Biochemist: Let's start with the surface a nanobody covers on the anti-sigma F factor antagonist from unclassified Eubacteriales. Everything here is computed: the complexes are modelled, and each effect on binding is read from those models, not measured. Residues are numbered sequentially along each chain.
Target sequence: MKLVYKCIGKNMVVKFIGEIDHHQSKTVREEIDSVIYNDNIKNIIFDFSNVDFMDSSGIGMILGRYKKVEDKDGKIFLVNVRGNLDDIFKISGLYSVAQKYNTVSEALEVV
Starting nanobody, the first parent sequence: EVQLQASGGGLVQAGGSLRLSCAASRSLSDFAAVGWYRQAPGKQRELVASIFEDIANLYPDSVKGRFAISRDNAENTVYLQMNSLKPEDTAVYYCNTLTRSGRVFWGQGTQVTVSS

The predicted pose of the binder on its target:
Amino acid sequence: MKLVYKCIGKNMVVKFIGEIDHHQSKTVREEIDSVIYNDNIKNIIFDFSNVDFMDSSGIGMILGRYKKVEDKDGKIFLVNVRGNLDDIFKISGLYSVAQKYNTVSEALEVV
Amino acid sequence: EVQLQASGGGLVQAGGSLRLSCAASRSLSDFAAVGWYRQAPGKQRELVASIFEDIANLYPDSVKGRFAISRDNAENTVYLQMNSLKPEDTAVYYCNTLTRSGRVFWGQGTQVTVSS
């Protein structure tokens, strides 16, 4: 699994390539956290266009980033969420703290 | 596989309180999330509360501040404390679990009816 990102102002767009499991979630957390701190990121847009499966450690990674940006009124956006992944996000309660959009462009319009 | 047994529903006046229980047939630590959903007649099932691991308790805005989810790992039981109940909280309440691989297990529902 690889993490590709870019920053647009205080917004970080994160794209995952491959599957997210608990072995990789620590490295992903550390990399995203470094960017949040160094670039003063407020909002994070997670792009799942290349993700069909994510175990619970991936959901924990997203929730942890929500808590990091919550204090500065930052938002988490989840885009390109498909099929079974959408069901898991609903059941976990993730959508109570993160906003679902169809595309990165749509999420960027509301930041 | 897990069996989930929800209980504690009933009739309560508006402004009152009720506590739901959900007993699991195996350790709650086996699951990534445990939660409560509800379904009113003619509506879709909606989240009420979720405990995601030791990371977060999650609530929709409609119940935030009024409802509290908790668990007792020694008893393998999830609770939902519902305070300041309103008629619009009337629904069948379901508990569920989510495994780390993404499987979902549902309990049977328990009816909560809030009279005005």

Structural biologist: The covered surface is mostly helical. One stretch offers Ser56, Ile59, Gly60, Leu63 and Lys67; beside it lie Ile91, Ser92, Gly93 and Val97. It is a greasy patch with small residues and exposed backbone between the larger side chains. In the starting model, the binder's Phe52, Ile55 and Leu58 from CDR2 lie along it, CDR3 adds Leu98, Arg100 and Val104, and framework Tyr37, Leu47 and Trp106 also make contact.

Biochemist: The first trial is L98W/G102E, both in CDR3. Leu98 rests against the target's Ile91 and Ser92, while Gly102 only grazes Ile88. Any predicted binding penalty from L98W/G102E?

Structural biologist: Yes, a penalty is predicted, so the parent sequence stays. Trp98 now reaches Ser56, Ile59, Ile88 and Ser92, and Glu102 hydrogen-bonds to Ser56. But Glu102 also sits near the target's Asp55, and two like charges probably repel. The pair was changed together, so neither mutation can be blamed alone.

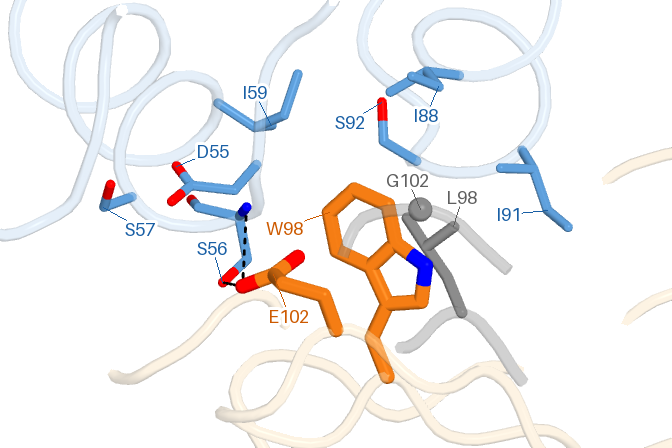
L98W/G102E in close-up, with the old side chains gray, the new ones orange, and the target's Asp55, Ser56, Ile59, Ile88 and Ser92 among the residues in blue. Dashes in these pictures mark polar contacts in a single prediction; some don't hold up in repeat predictions, and the text doesn't count them.

Biochemist: Next is A32L/L98I. Ala32, in CDR1, just brushes Ser56; Leu98 still covers Ile91 and Ser92. Does A32L/L98I confer improved recognition of the target in the models?

Structural biologist: No, predicted recognition worsens, and by a lot. The parent sequence stands. The model settles on no reliable placement for this variant, so there are no contacts to explain the loss or to divide it between the two mutations.

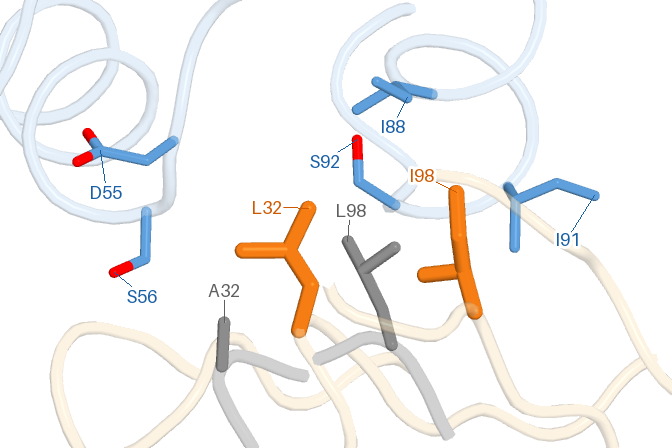
A32L/L98I in close-up, with the target's Ser56, Ile88, Ile91 and Ser92 among the residues drawn.

Biochemist: The next trial is L58F. Leu58, in CDR2, touches Leu63, Gly93 and Val97. Judge the L58F variant: does predicted binding to the target drop?

Structural biologist: Yes, it drops sharply, and Leu58 stays. Again the pose is unreliable, so the contacts can't tell us why. Phe is bulkier than Leu, and a lack of room is a reasonable guess, no more.

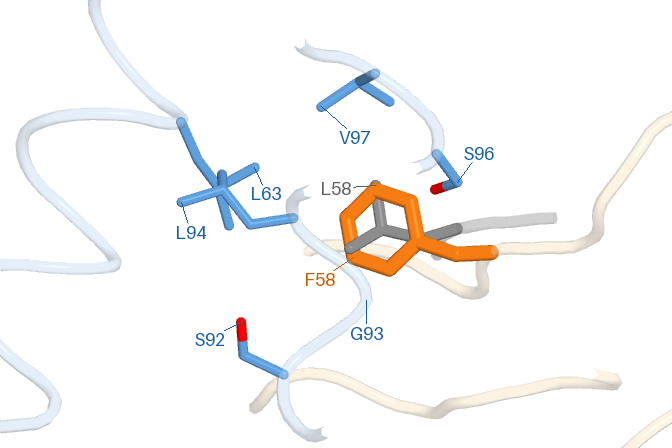
L58F in close-up, with the target's Leu63, Gly93 and Val97 among the residues drawn.

Biochemist: Now R100S. Arg100, in CDR3, shares a backbone-to-backbone hydrogen bond with Ser56 and lays its side chain against the same residue. Would you keep the R100S variant or drop it?

Structural biologist: Either way; predicted binding doesn't shift, and the parent sequence keeps Arg100. Ser100 loses the side-chain contact but holds the backbone hydrogen bond, which suggests that the backbone does most of the work here.

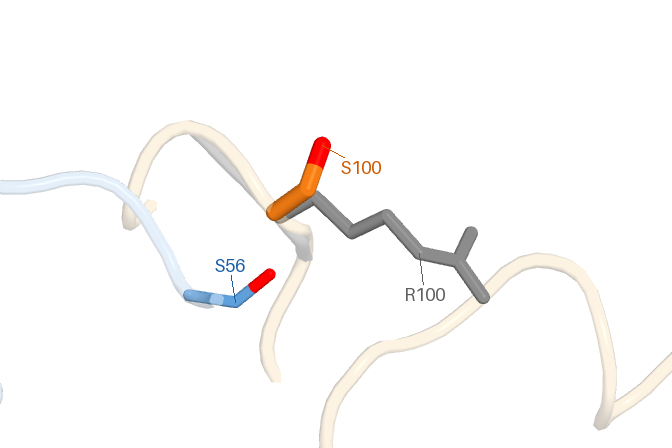
R100S in close-up, with the target's Ser56.

Biochemist: G102V returns to position 102, where Gly has no side chain to offer and only skims Ile88. Any predicted penalty from G102V?

Structural biologist: None; it's a predicted bonus, and G102V joins the parent sequence. Val102 settles against Asp55, Ile59 and Ile88. Some contacts elsewhere disappear, including Tyr37 with Ile91 and Ser50's hydrogen bond to the backbone of Ser92. The likely gain is a small greasy side chain covering greasy neighbors.

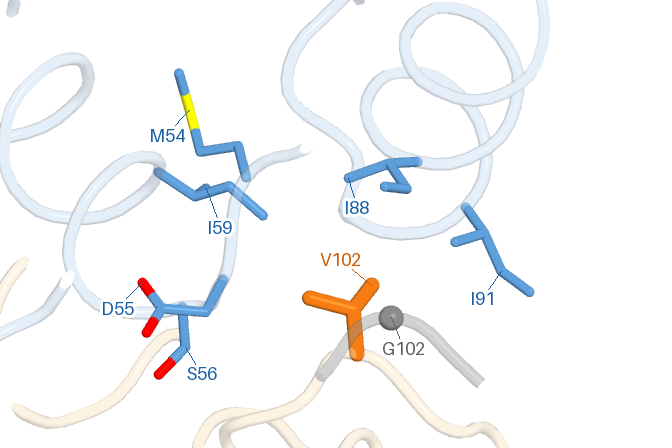
G102V in close-up, with the target's Asp55, Ile59 and Ile88 among the residues drawn.

Biochemist: The next trial, S101T, sits one position earlier in CDR3. Ser101 has no steady contact with the target. Does S101T confer improved recognition, as modelled?

Structural biologist: No; predicted recognition is unaffected, and Ser101 stays. Thr101 makes no steady contact either, so the small added bulk probably has nothing to act on.

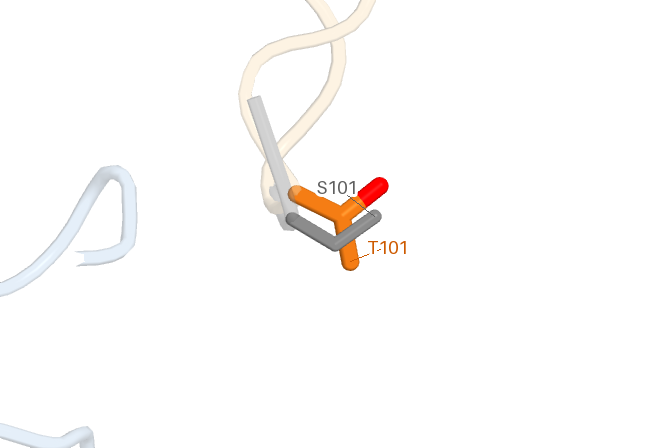
S101T in close-up, where no target residue is close enough to be drawn.

Biochemist: Then F52L/R100K. Phe52, in CDR2, spans Ser56, Ile59, Gly60 and Leu63. Arg100 touches Ser56 and bonds to it through its backbone. Judge the F52L/R100K variant: does predicted binding drop?

Structural biologist: Yes, and heavily, so neither mutation is carried forward. Leu52 reaches only Ile59 and Leu63. Lys100 keeps the backbone hydrogen bonds but not the side-chain contact. Leu is smaller than Phe and lacks its flat ring, which may leave part of the patch uncovered, though the pairing keeps the cause uncertain.

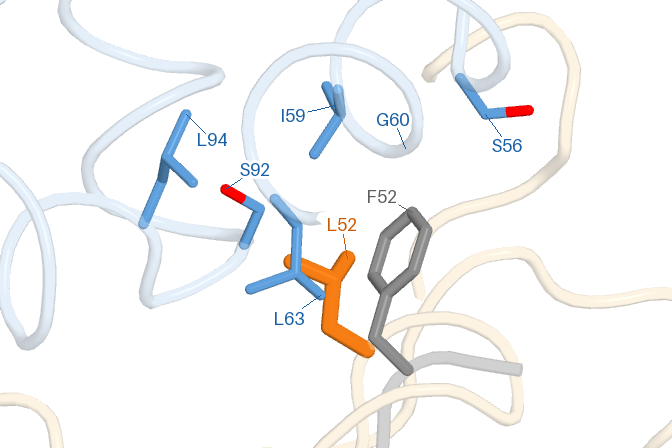
F52L in close-up, with the target's Ser56, Ile59, Gly60 and Leu63 among the residues drawn.

Biochemist: The next trial is I55Y. Ile55, in CDR2, nestles against Gly60 and Leu63. Would you keep the I55Y variant or drop it?

Structural biologist: Drop it; predicted binding suffers, and Ile55 stays. Tyr55 still meets Gly60 but no longer Leu63. Its larger, partly polar side chain probably fits this greasy spot less well.

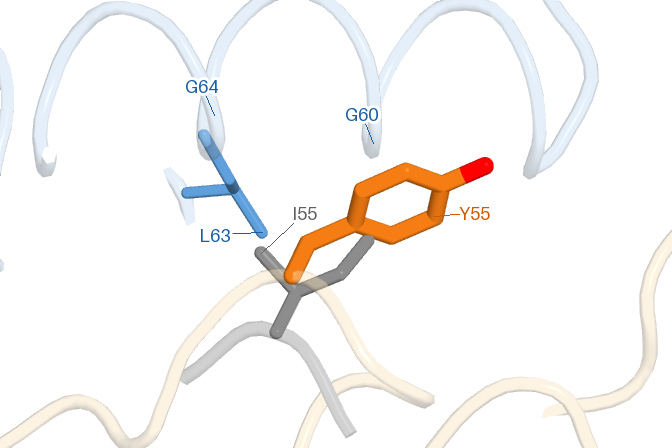
I55Y in close-up, with the target's Gly60, Leu63 and Gly64.

Biochemist: I55L is a gentler change at the same place: same size, still greasy, but branched farther from the backbone. Any predicted penalty from I55L?

Structural biologist: Yes, a penalty, so Ile55 remains. Yet Leu55 touches the same Gly60 and Leu63. Nearby, Leu47 gains Ser96, and Leu58 trades Val97 for Tyr66. Those contacts don't explain the loss; the different side-chain shape might.

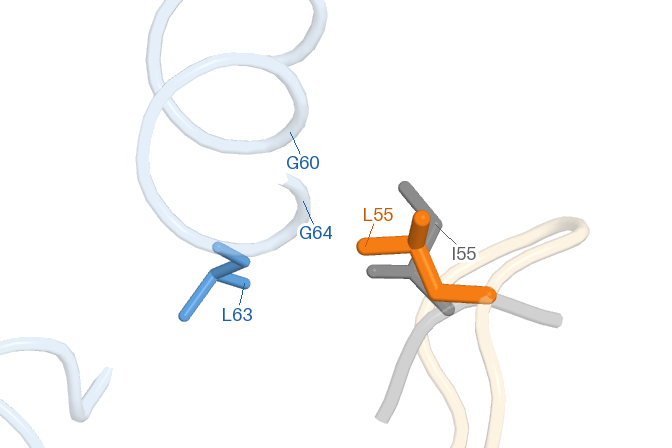
I55L in close-up, with the target's Gly60, Leu63 and Gly64.

Biochemist: Next door is A56G. Ala56, also in CDR2, leans on the target's Lys67. Does A56G confer improved recognition in the models?

Structural biologist: Yes, predicted recognition improves, and Gly56 enters the parent sequence beside Val102. Gly56 itself has no steady contact, but the neighboring Asn57 gains a hydrogen bond from its backbone to Lys67. Gly gives a loop more freedom, which may let it settle closer.

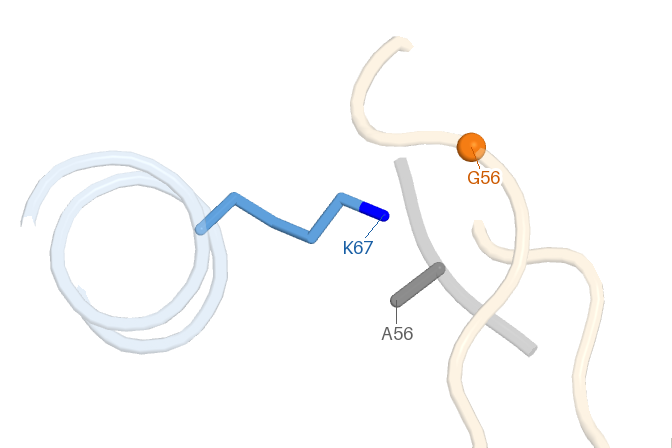
A56G in close-up, with the target's Lys67.

Biochemist: A32Y goes back to CDR1, where Ala32 has only a marginal contact with Ser56. Judge the A32Y variant: does predicted binding drop?

Structural biologist: No, it holds steady, and the parent sequence keeps Ala32. Tyr32 covers Ser56 and Ile59 and hydrogen-bonds to the backbone of Gly60. Meanwhile Phe52 loses Ser56, Ile59 and Gly60. The new ring seems to take over ground that Phe52 already held.

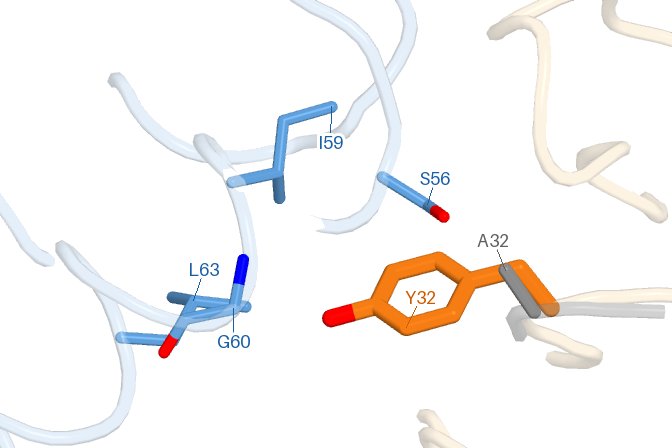
A32Y in close-up, with the target's Ser56, Ile59, Gly60 and Leu63.

Biochemist: Now a charge at position 55: I55E, replacing an Ile that sits on Gly60 and Leu63. Would you keep the I55E variant or drop it?

Structural biologist: Drop it; predicted binding suffers badly, and Ile55 stays. Glu55 does form a salt bridge with the target's Arg29 and a backbone hydrogen bond to Lys67, but it gives up Leu63. Putting a charge where a greasy side chain sat probably costs more than the salt bridge returns.

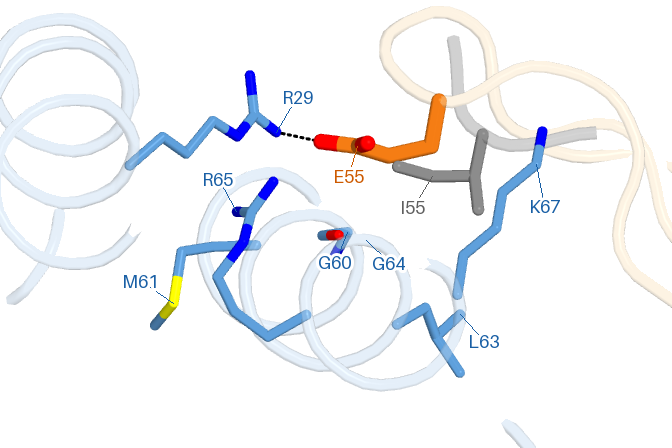
I55E in close-up, with the target's Arg29, Gly60, Leu63 and Lys67 among the residues drawn.

Biochemist: I55L comes up again, this time with Gly56 alongside. Ile55 still contacts Gly60 and Leu63. Any predicted penalty from I55L here?

Structural biologist: Yes, a penalty once more, and Ile55 is retained. Leu55 keeps both contacts and adds Gly64 and a backbone hydrogen bond to Lys67, while Val102 loses Ile59. The contacts hardly account for the result, but it matches the earlier I55L trial.

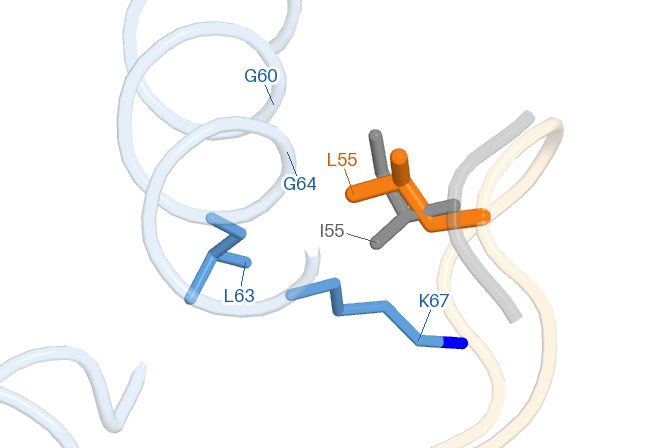
I55L in close-up beside Gly56, with the target's Gly60, Leu63, Gly64 and Lys67.

Biochemist: F52Q tests position 52 alone. Phe52 covers Ser56, Ile59, Gly60 and Leu63. Does F52Q confer improved recognition, as modelled?

Structural biologist: No, predicted recognition worsens greatly, so Phe52 stays. Gln52 holds on to Leu63 only. A polar side chain without a ring is probably a poor match for this greasy ground, and here no second mutation clouds the reading.

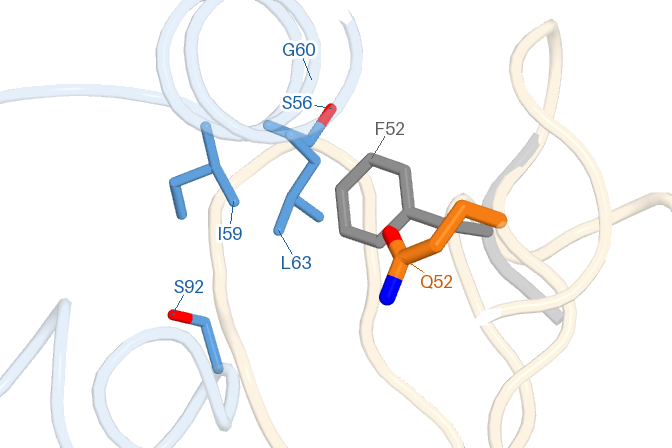
F52Q in close-up, with the target's Ser56, Ile59, Gly60 and Leu63 among the residues drawn.

Biochemist: Then I55V/V102L. Ile55 meets Gly60 and Leu63; Val102, in CDR3, meets Asp55, Ile59, Ile88 and Ile91. Judge the I55V/V102L variant: does predicted binding drop?

Structural biologist: No, it holds steady, and the parent sequence is unchanged. Val55 keeps both old contacts. Leu102 swaps Ile91 for Ser56 and keeps the rest. Both replacements stay greasy and similar in size, which probably explains the tie, although two opposite effects could also cancel.

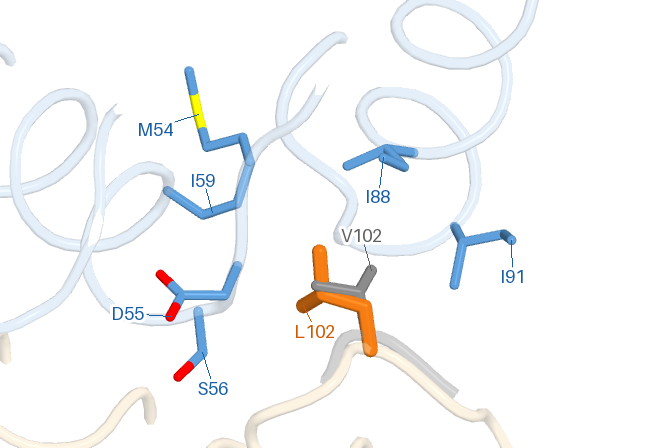
V102L in close-up, with the target's Asp55, Ser56, Ile59, Ile88 and Ile91 among the residues drawn.

Biochemist: F52K/N57D changes two CDR2 positions. Phe52 has its four contacts, and Asn57 its backbone hydrogen bond to Lys67. Would you keep the F52K/N57D variant or drop it?

Structural biologist: Drop it; predicted binding suffers severely, and the parent sequence stays. Lys52 hydrogen-bonds to the backbone of Ser92 but otherwise keeps only Leu63. Asp57 retains the backbone bond. Swapping a greasy ring for a charge is the likelier problem, though the trial doesn't separate the two.

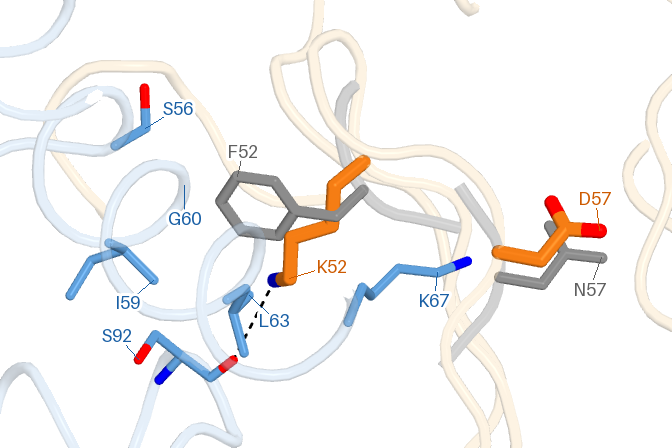
F52K/N57D in close-up, with the target's Ser56, Ile59, Gly60, Leu63, Lys67 and Ser92.

Biochemist: F52L/V102D touches both loops: Phe52 on its helix patch, Val102 among Asp55, Ile59, Ile88 and Ile91. Any predicted penalty from F52L/V102D?

Structural biologist: Yes, a large one, and neither mutation is kept. No trustworthy pose emerges, so contacts can't settle the cause. An acid introduced near the target's Asp55 may be one problem, and the loss of the ring at 52 another.

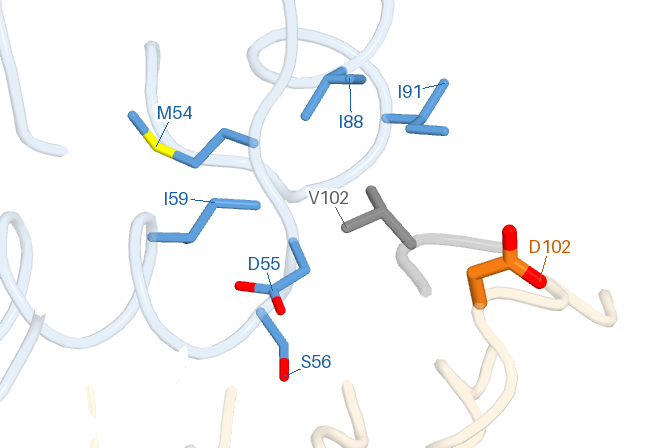
V102D in close-up, the variant laid onto the earlier design's pose, with the target's Asp55, Ile59, Ile88 and Ile91 among the residues drawn.

Biochemist: Next comes I55V/L58I in CDR2. Ile55 touches Gly60 and Leu63; Leu58 touches Leu63, Tyr66 and Lys67. Does I55V/L58I confer improved recognition in the models?

Structural biologist: Yes, predicted recognition improves, and both mutations enter the parent sequence. Val55 adds Lys67 to its contacts, and Ile58 keeps all three of its own. Around them, Tyr59 gains a backbone hydrogen bond to Tyr66, and the binder's Asp61 a salt bridge with Lys75. These compact side chains may let the strand sit better, but the credit belongs to the pair.

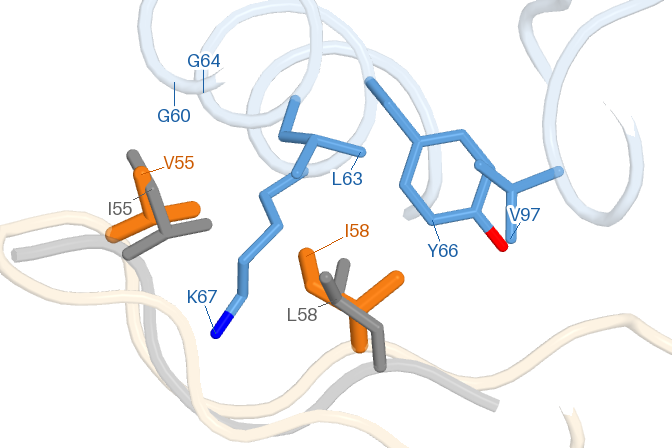
I55V/L58I in close-up, with the target's Gly60, Leu63, Tyr66 and Lys67 among the residues drawn.

Biochemist: So which sequence stands as the best of all?

Structural biologist: The one carrying G102V, A56G, I55V and L58I, which is predicted to be far better than the start.
Best design: EVQLQASGGGLVQAGGSLRLSCAASRSLSDFAAVGWYRQAPGKQRELVASIFEDVGNIYPDSVKGRFAISRDNAENTVYLQMNSLKPEDTAVYYCNTLTRSVRVFWGQGTQVTVSS

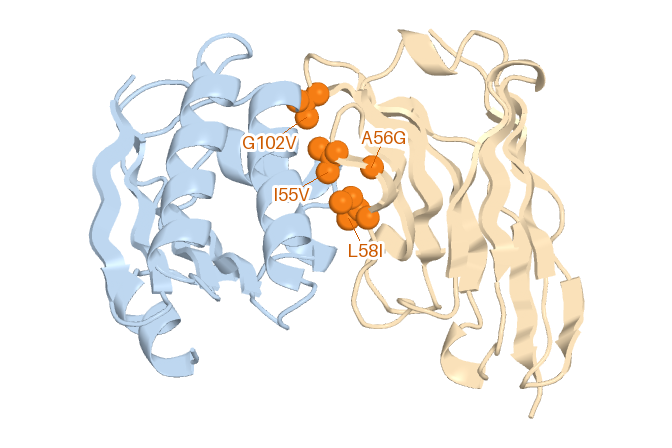
The whole final complex, with the target pale blue, the binder pale orange, and the side chains that differ from the start as orange spheres.

Biochemist: What does this target want from a binder, then?

Structural biologist: The predictions favor a greasy, closely fitted CDR2. Position 52 wants Phe, against Ser56, Ile59, Gly60 and Leu63. Gln alone is heavily penalized there, and Leu and Lys fare as badly, though always with a partner mutation. Position 55 wants Ile or Val: Leu and Tyr are worse, and Glu much worse. Val was only tried in pairs, one neutral and one better. Position 58 suits Leu or, alongside Val55, Ile; Phe is strongly disfavored. Gly at 56 helps, perhaps by freeing the loop so that Asn57 can bond to Lys67 through its backbone.

Biochemist: And outside CDR2?

Structural biologist: In CDR3, position 102 favors a small greasy side chain such as Val. Leu looks tolerable, judged only beside I55V. Acids there appear only in losing pairs, but the nearby Asp55 is a reason for caution. Position 100 works mainly through its backbone to Ser56, so Ser is tolerated. Leu98 is best left alone, although its replacements were never tested singly. Positions 32 and 101 offer little: Tyr and Thr there change nothing. At the edge, the binder's Lys64 pairs with Glu70 and Asp61 with Lys75, so charge seems to belong at the rim. In the greasy center, avoid charged or polar side chains, and don't assume that an extra contact means better predicted binding.